Client: An aspartate sits between a leucine and a tyrosine on one strand of my target, archaeal elongation factor 1-beta. What does a nanobody need to suit a surface like that?

The target sequence is: MSARVLVTLKVYPVDIEVDLDDLAKRIAEGLPKEYKLLDYKKEPIAFGLNALMTLISIPEETVGGTEDLEERVKRVDGVSEVEVLFVRRVS

The starting nanobody is: QVQLVESGGGLVQSGDSLRLSCTASGRDFEFFNMGWYRQAPGKRRELVADIDTAGITKYADSVKGRFTISRDNTKDTVYLQMNSLKPEDTAVYYCNARSEMIGLDYWGKGTQVTVSS

Structure prediction before any mutation:
Amino acid sequence: MSARVLVTLKVYPVDIEVDLDDLAKRIAEGLPKEYKLLDYKKEPIAFGLNALMTLISIPEETVGGTEDLEERVKRVDGVSEVEVLFVRRVS
Amino acid sequence: QVQLVESGGGLVQSGDSLRLSCTASGRDFEFFNMGWYRQAPGKRRELVADIDTAGITKYADSVKGRFTISRDNTKDTVYLQMNSLKPEDTAVYYCNARSEMIGLDYWGKGTQVTVSS
């Protein structure tokens, strides 16, 4: 396996009615084949509002680092904002 | 999501060896820290051995020198080689997978190891 970069991307939904399991599925379906959604969890950020925490791998040599990933996820229906929390290279 | 299945437990005599296996299904195993925990009746679950994504291992003092943890990322499997087993090693042994980057823990259902004197 080529060297990868793991990205923890926090995804804020537009409102509390967004089904986060469905959102994760839509995110995964919208990724190019070289990116991979490895796992996700729901994280409370306020009463009744959860964010979607995602762990995504991208190739180490991705031009612009995480910028393309952020832009793609931001365009998914139901996403308000994205935030890169952690980036770690793995061999 | 990650599913963990342990195998290799059983009834053995003091001094015997056993090898436990834990296979992860449905996910990329190499990105998880893996571990073995055990729980005897009436006791708390305790760490036995841990192996991180870089292959660095840690052991409980009570098993150091007798047990060896290893992983095979091509088979999505973590192993626990248990030598010189003692009656006090009797417990249910649980496989654990952790993703530190998003704070998730996964647990297997456990496999029973019973060591008779």

Consultant: Every structure and every change in binding I describe is a prediction rather than a measurement. Numbering runs sequentially along each chain, not by an antibody scheme. Each trial mutates the incumbent, the best design so far. At first that is the starting nanobody, which the model cannot place on the target with confidence.

Client: What does R27L do in CDR1?

Consultant: It ranks worse than the start. A positive side chain becomes hydrophobic, but neither version has a reliable pose, so no contact explains the loss.

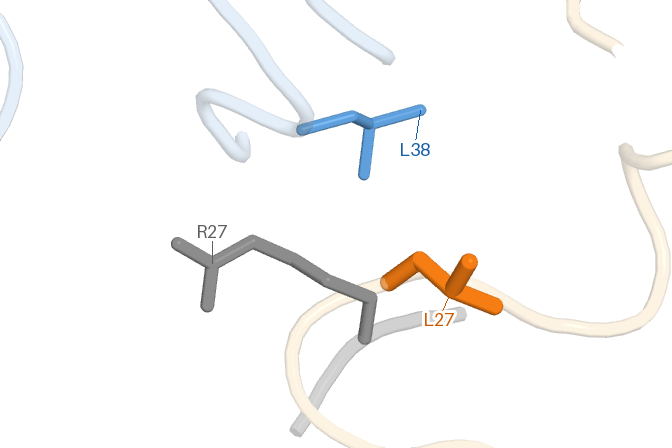
R27L is shown with target Leu38, with the old side chain in gray, the new one in orange and target residues in blue. Dashes in these pictures mark polar contacts in a single prediction; only those that persist from model to model count as bonds in the text.

Client: And E100M, in CDR3?

Consultant: Predicted binding is weaker. Methionine removes a negative charge while keeping a long, flexible side chain, and the nanobody's placement stays uncertain.

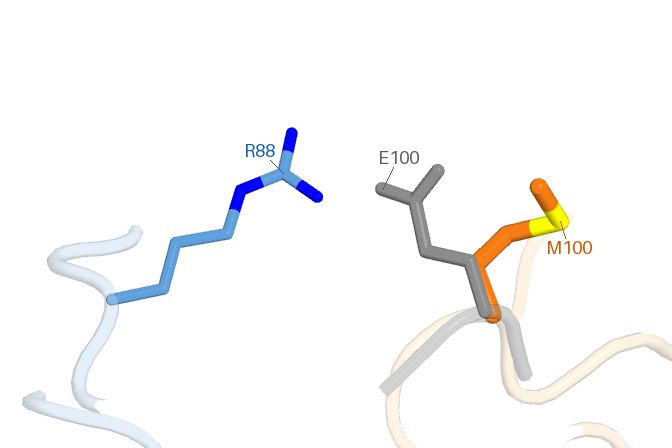
E100M is shown with target Arg88.

Client: What about G103A/L104F, further along that loop?

Consultant: The pair ranks worse. Alanine restricts the backbone and phenylalanine adds an aromatic ring, but no dependable interface emerges, and their effects cannot be separated.

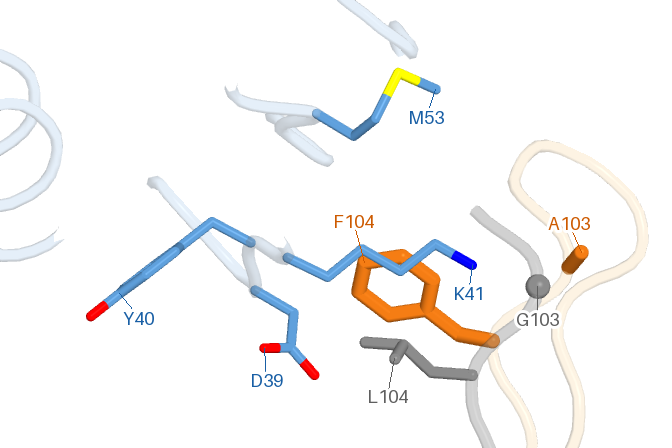
G103A/L104F appears with target Asp39, Tyr40, Lys41 and Met53.

Client: How does M101H/Y106K fare?

Consultant: By the model, it is less likely to bind. Both CDR3 positions become more polar, and there are no trustworthy contacts to compare before or after.

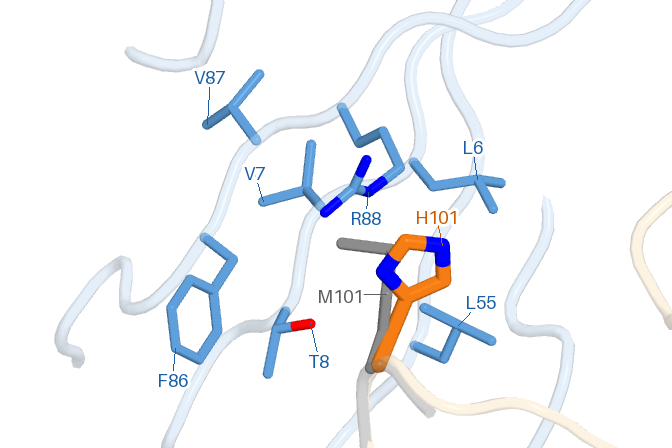
M101H is drawn with target residues including Leu6, Leu55, Phe86 and Arg88.

Client: Suppose the mutation is E100G?

Consultant: That ranks worse, again without a settled pose. Since methionine and glycine both lose here, simply removing this charge appears not to help the starting design.

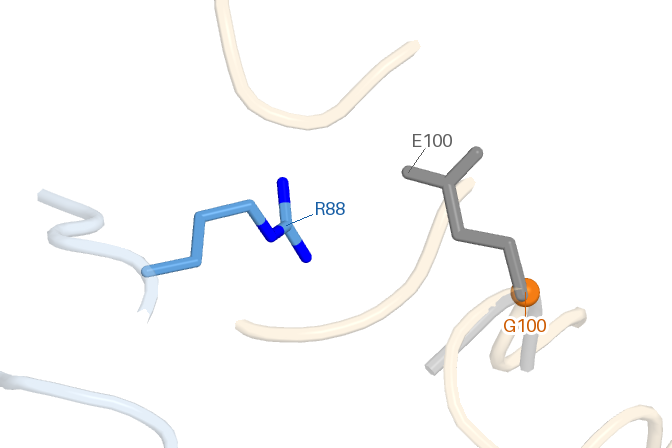
E100G is shown with target Arg88.

Client: What happens with I102V in CDR3?

Consultant: Predicted binding weakens. Valine keeps the branched shape with one carbon fewer, but with both placements uncertain, I cannot say what that carbon does.

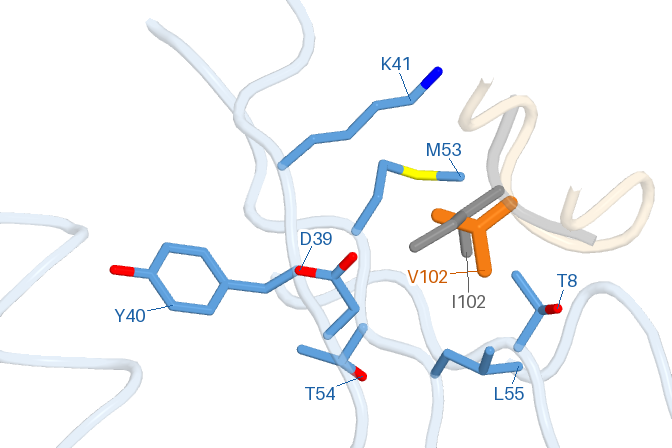
I102V appears with target residues including Asp39, Tyr40, Met53 and Leu55.

Client: And S99N/I102Y?

Consultant: It ranks worse, so the start remains the incumbent. Both CDR3 side chains grow and offer new hydrogen-bonding groups, yet no convincing pose results.

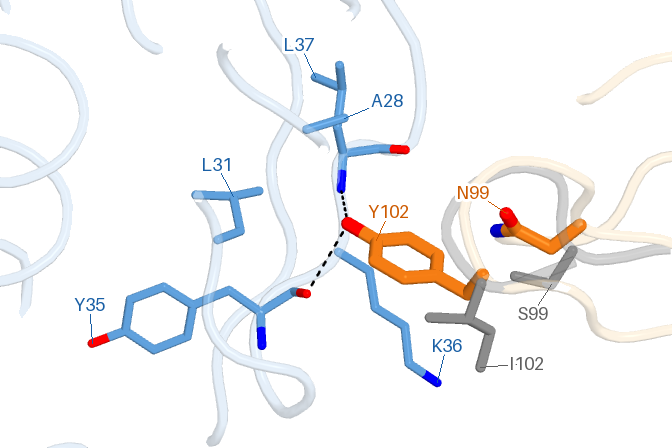
S99N/I102Y is shown with target Leu31, Tyr35, Lys36 and Leu37, with the old binder laid onto the new pose.

Client: What does S99W do by itself?

Consultant: Predicted binding is far stronger, and this becomes the incumbent. With serine there is no reliable pose. Now binder Trp99 lies against target Leu38, Asp39 and Leu55, and forms a hydrogen bond to Asp39. Tryptophan plausibly suits this mixed patch because its broad ring covers the leucines while its ring NH can donate to the aspartate.

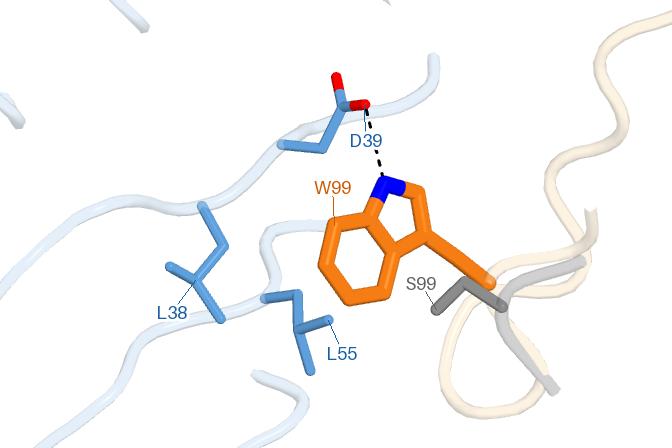
S99W is drawn with target Leu38, Asp39 and Leu55.

Client: With that carried forward, what about T53V in CDR2?

Consultant: It ranks far worse. Binder Thr53 only grazes target Arg88, yet replacing its hydroxyl with a methyl leaves the pose uncertain. So faint a contact does not explain so large a loss.

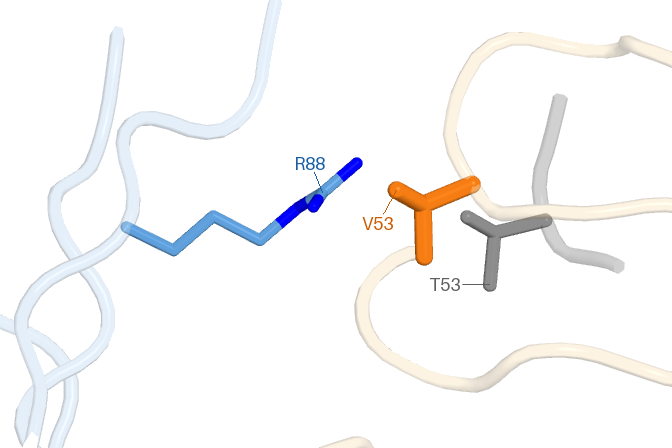
T53V is shown with target Arg88.

Client: How about W99V/M101N?

Consultant: The model finds it far less likely to bind, and can no longer place it reliably. In the incumbent, binder Met101 nestles among target Leu6, Val7, Leu55, Phe86, Val87 and Arg88, with a backbone hydrogen bond to Thr8. Short, polar asparagine seems a poor match for that largely hydrophobic patch, while valine at 99 lacks tryptophan's reach and donor. Either mutation could be responsible, or both.

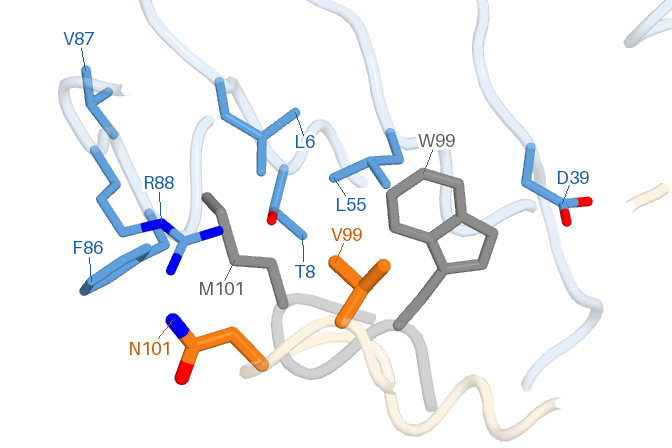
W99V/M101N appears with target residues including Leu6, Asp39, Leu55 and Phe86.

Client: And W99Y alone?

Consultant: Predicted binding is far weaker. Tryptophan's contacts with target Leu38, Asp39 and Leu55 give way to an uncertain pose. A ring with a donor is evidently not enough; tyrosine may hold its hydroxyl at an unsuitable position for the aspartate.

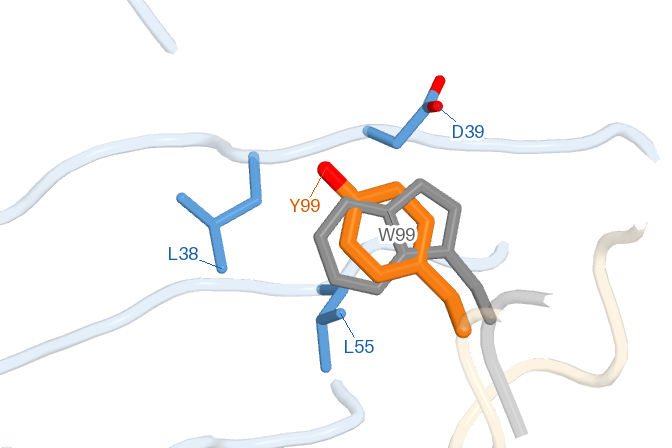
W99Y is drawn with target Leu38, Asp39 and Leu55.

Client: What comes of T53Q/G103D?

Consultant: It ranks better, and both mutations join Trp99 in the new incumbent. Binder position 53 trades a glancing contact with target Arg88 for one with Val90. Binder Asp103 keeps the backbone hydrogen bond that glycine makes to target Lys41, and over in CDR1, Asp28 comes to rest against target Leu38. A negative charge near that lysine may help, but this trial isolates neither mutation.

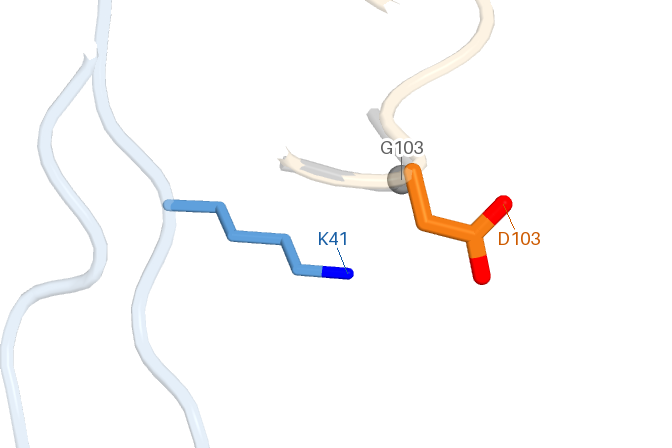
G103D is shown with target Lys41.

Client: What does Y106K do at the end of CDR3?

Consultant: Predicted binding is weaker than the incumbent's. Binder Tyr106 hydrogen-bonds to target Asp39, and lysine replaces that bond with a salt bridge. The charge pair may not repay the cost of desolvating and ordering a flexible lysine, so tyrosine stays.

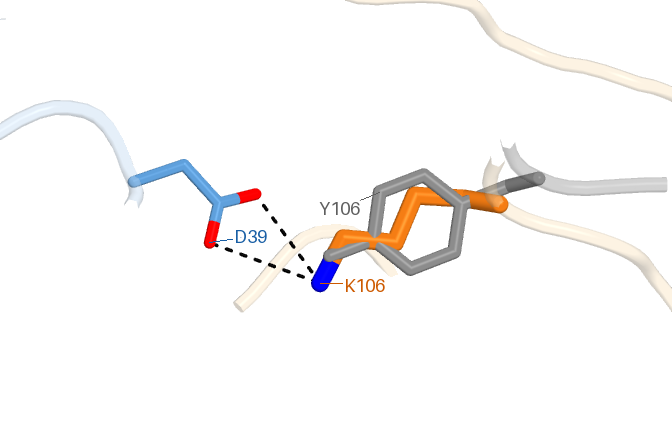
Y106K appears with target Asp39.

Client: And I102W?

Consultant: That ranks far worse. Binder Ile102 fits against target Asp39, Tyr40, Met53 and Leu55, with a backbone hydrogen bond to Lys41. With tryptophan the model finds no dependable pose, perhaps because the ring is too bulky for that space.

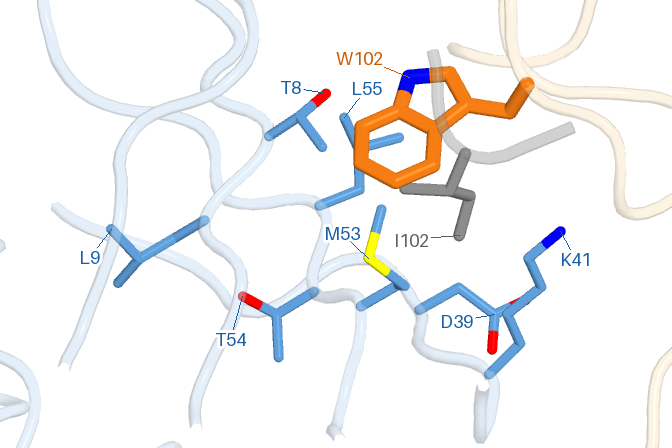
I102W is shown with target Asp39, Lys41, Met53 and Leu55, with the variant laid onto the earlier design's pose.

Client: What about W99R?

Consultant: It is far more likely to bind, by the model, and takes over as incumbent. Binder Arg99 gives up tryptophan's contact with target Leu38, but still lies against Asp39 and Leu55, and the hydrogen bond to Asp39 becomes a salt bridge. Binder Asp28 also gains contact with target Lys36.

My inference is that this position rewards a long side chain that reaches the target's Leu55 while presenting a nitrogen donor to its Asp39. Tryptophan and arginine can both do that, unlike serine or tyrosine, and arginine adds a complementary charge.

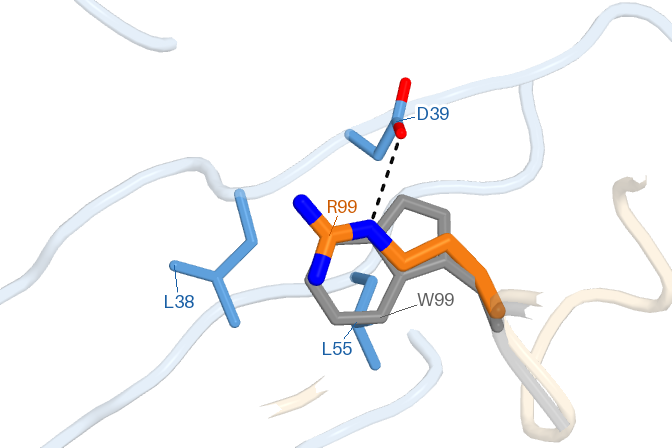
W99R is drawn with target Leu38, Asp39 and Leu55.

Client: How does L104R do on that background?

Consultant: Predicted binding is far weaker. Binder Leu104 rests against both Asp39 and Lys41 of the target, and with arginine the placement becomes unreliable. The new charge might be repelled by that lysine or compete with binder Arg99 for the aspartate.

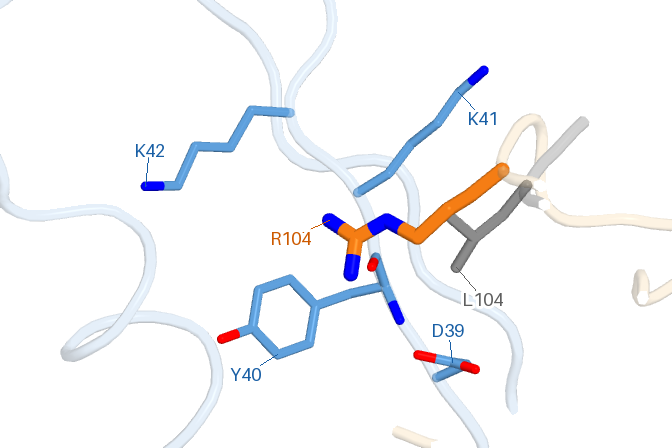
L104R appears with target Asp39, Tyr40, Lys41 and Lys42, with the variant laid onto the earlier design's pose.

Client: And I102V, this time in the present incumbent?

Consultant: It ranks far worse. The nanobody adopts a different pose, in which Val102 touches target Lys41 and loses isoleucine's backbone hydrogen bond and its packing against target Asp39, Tyr40, Met53 and Leu55. Since both a smaller and a larger side chain lose, this spot seems to demand a close fit.

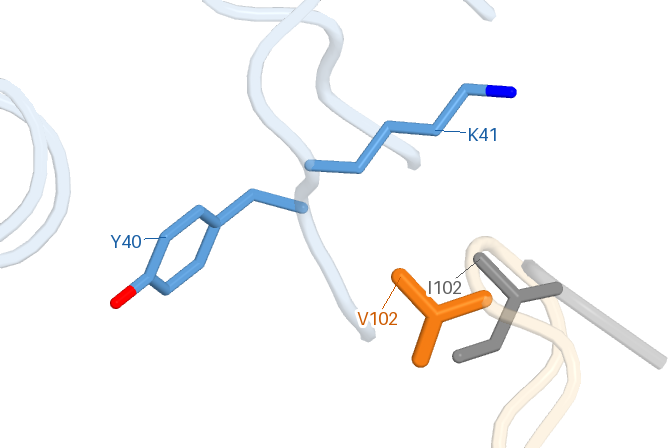
I102V is shown with target Tyr40 and Lys41, with the old binder laid onto the new pose.

Client: What does R27Y/F31L do in CDR1?

Consultant: By the model, it is far less likely to bind. Binder Arg27 sits near the like-charged target Lys36, while binder Phe31 covers target Leu6, Leu38 and Val90. Tyrosine removes the possible repulsion, yet the variant has no secure pose. Losing the phenylalanine ring may be the cause, but R27L also ranks worse in the starting design, so I cannot assume the arginine is dispensable.

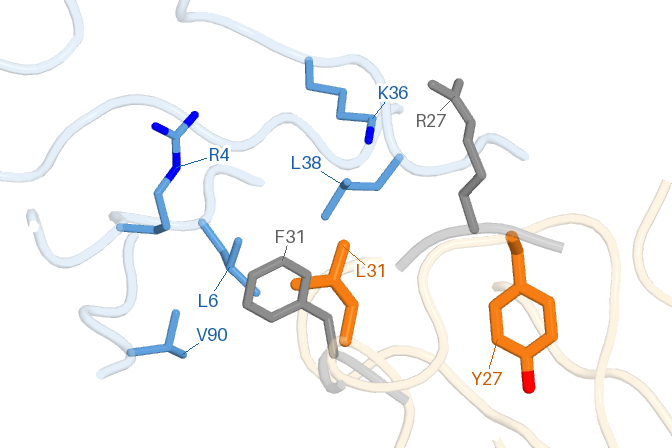
R27Y/F31L is drawn with target Leu6, Lys36, Leu38 and Val90, with the variant laid onto the earlier design's pose.

Client: Which design comes out best overall?

Consultant: The one carrying T53Q/S99R/G103D. It ranks far better than the start, and its interface is predicted with confidence.

Its sequence is: QVQLVESGGGLVQSGDSLRLSCTASGRDFEFFNMGWYRQAPGKRRELVADIDQAGITKYADSVKGRFTISRDNTKDTVYLQMNSLKPEDTAVYYCNARREMIDLDYWGKGTQVTVSS

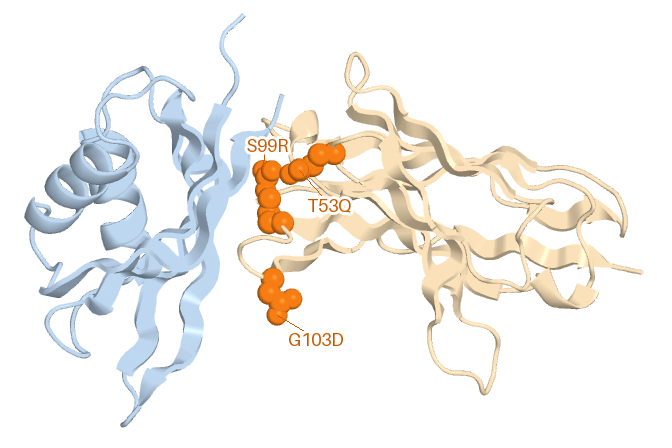
The whole final complex is shown with the target in pale blue, the binder in pale orange and the side chains that differ from the start as orange spheres.

Client: So what does this target want from a binder?

Consultant: The predictions favor a CDR3 that lies along the target's strands, combining backbone hydrogen bonds, fitted hydrophobic side chains and well-placed charges. At binder position 99 they prefer arginine, ahead of tryptophan, to meet target Asp39 and Leu55. The binder's uncharged Leu104 and hydrogen-bonding Tyr106 also surround that aspartate. Its flexible, nonpolar Met101 fills the patch around target Leu6 and Phe86, and its branched Ile102 fits beside target Met53.

Binder Asp103 and Asp28 form salt bridges with target Lys41 and Lys36 respectively in the final model, and binder Phe31 supplies an aromatic cover for target Leu6, Leu38 and Val90. Support for these three, as for Met101, rests on modelled contacts rather than isolated mutations.

The predictions disfavor serine or tyrosine at binder position 99, resizing Ile102, valine at 53, and positive charge at 104 or 106. Being near the target's aspartate is not enough to justify a basic residue: of the positions tried around it, only 99 gives stronger predicted binding with one.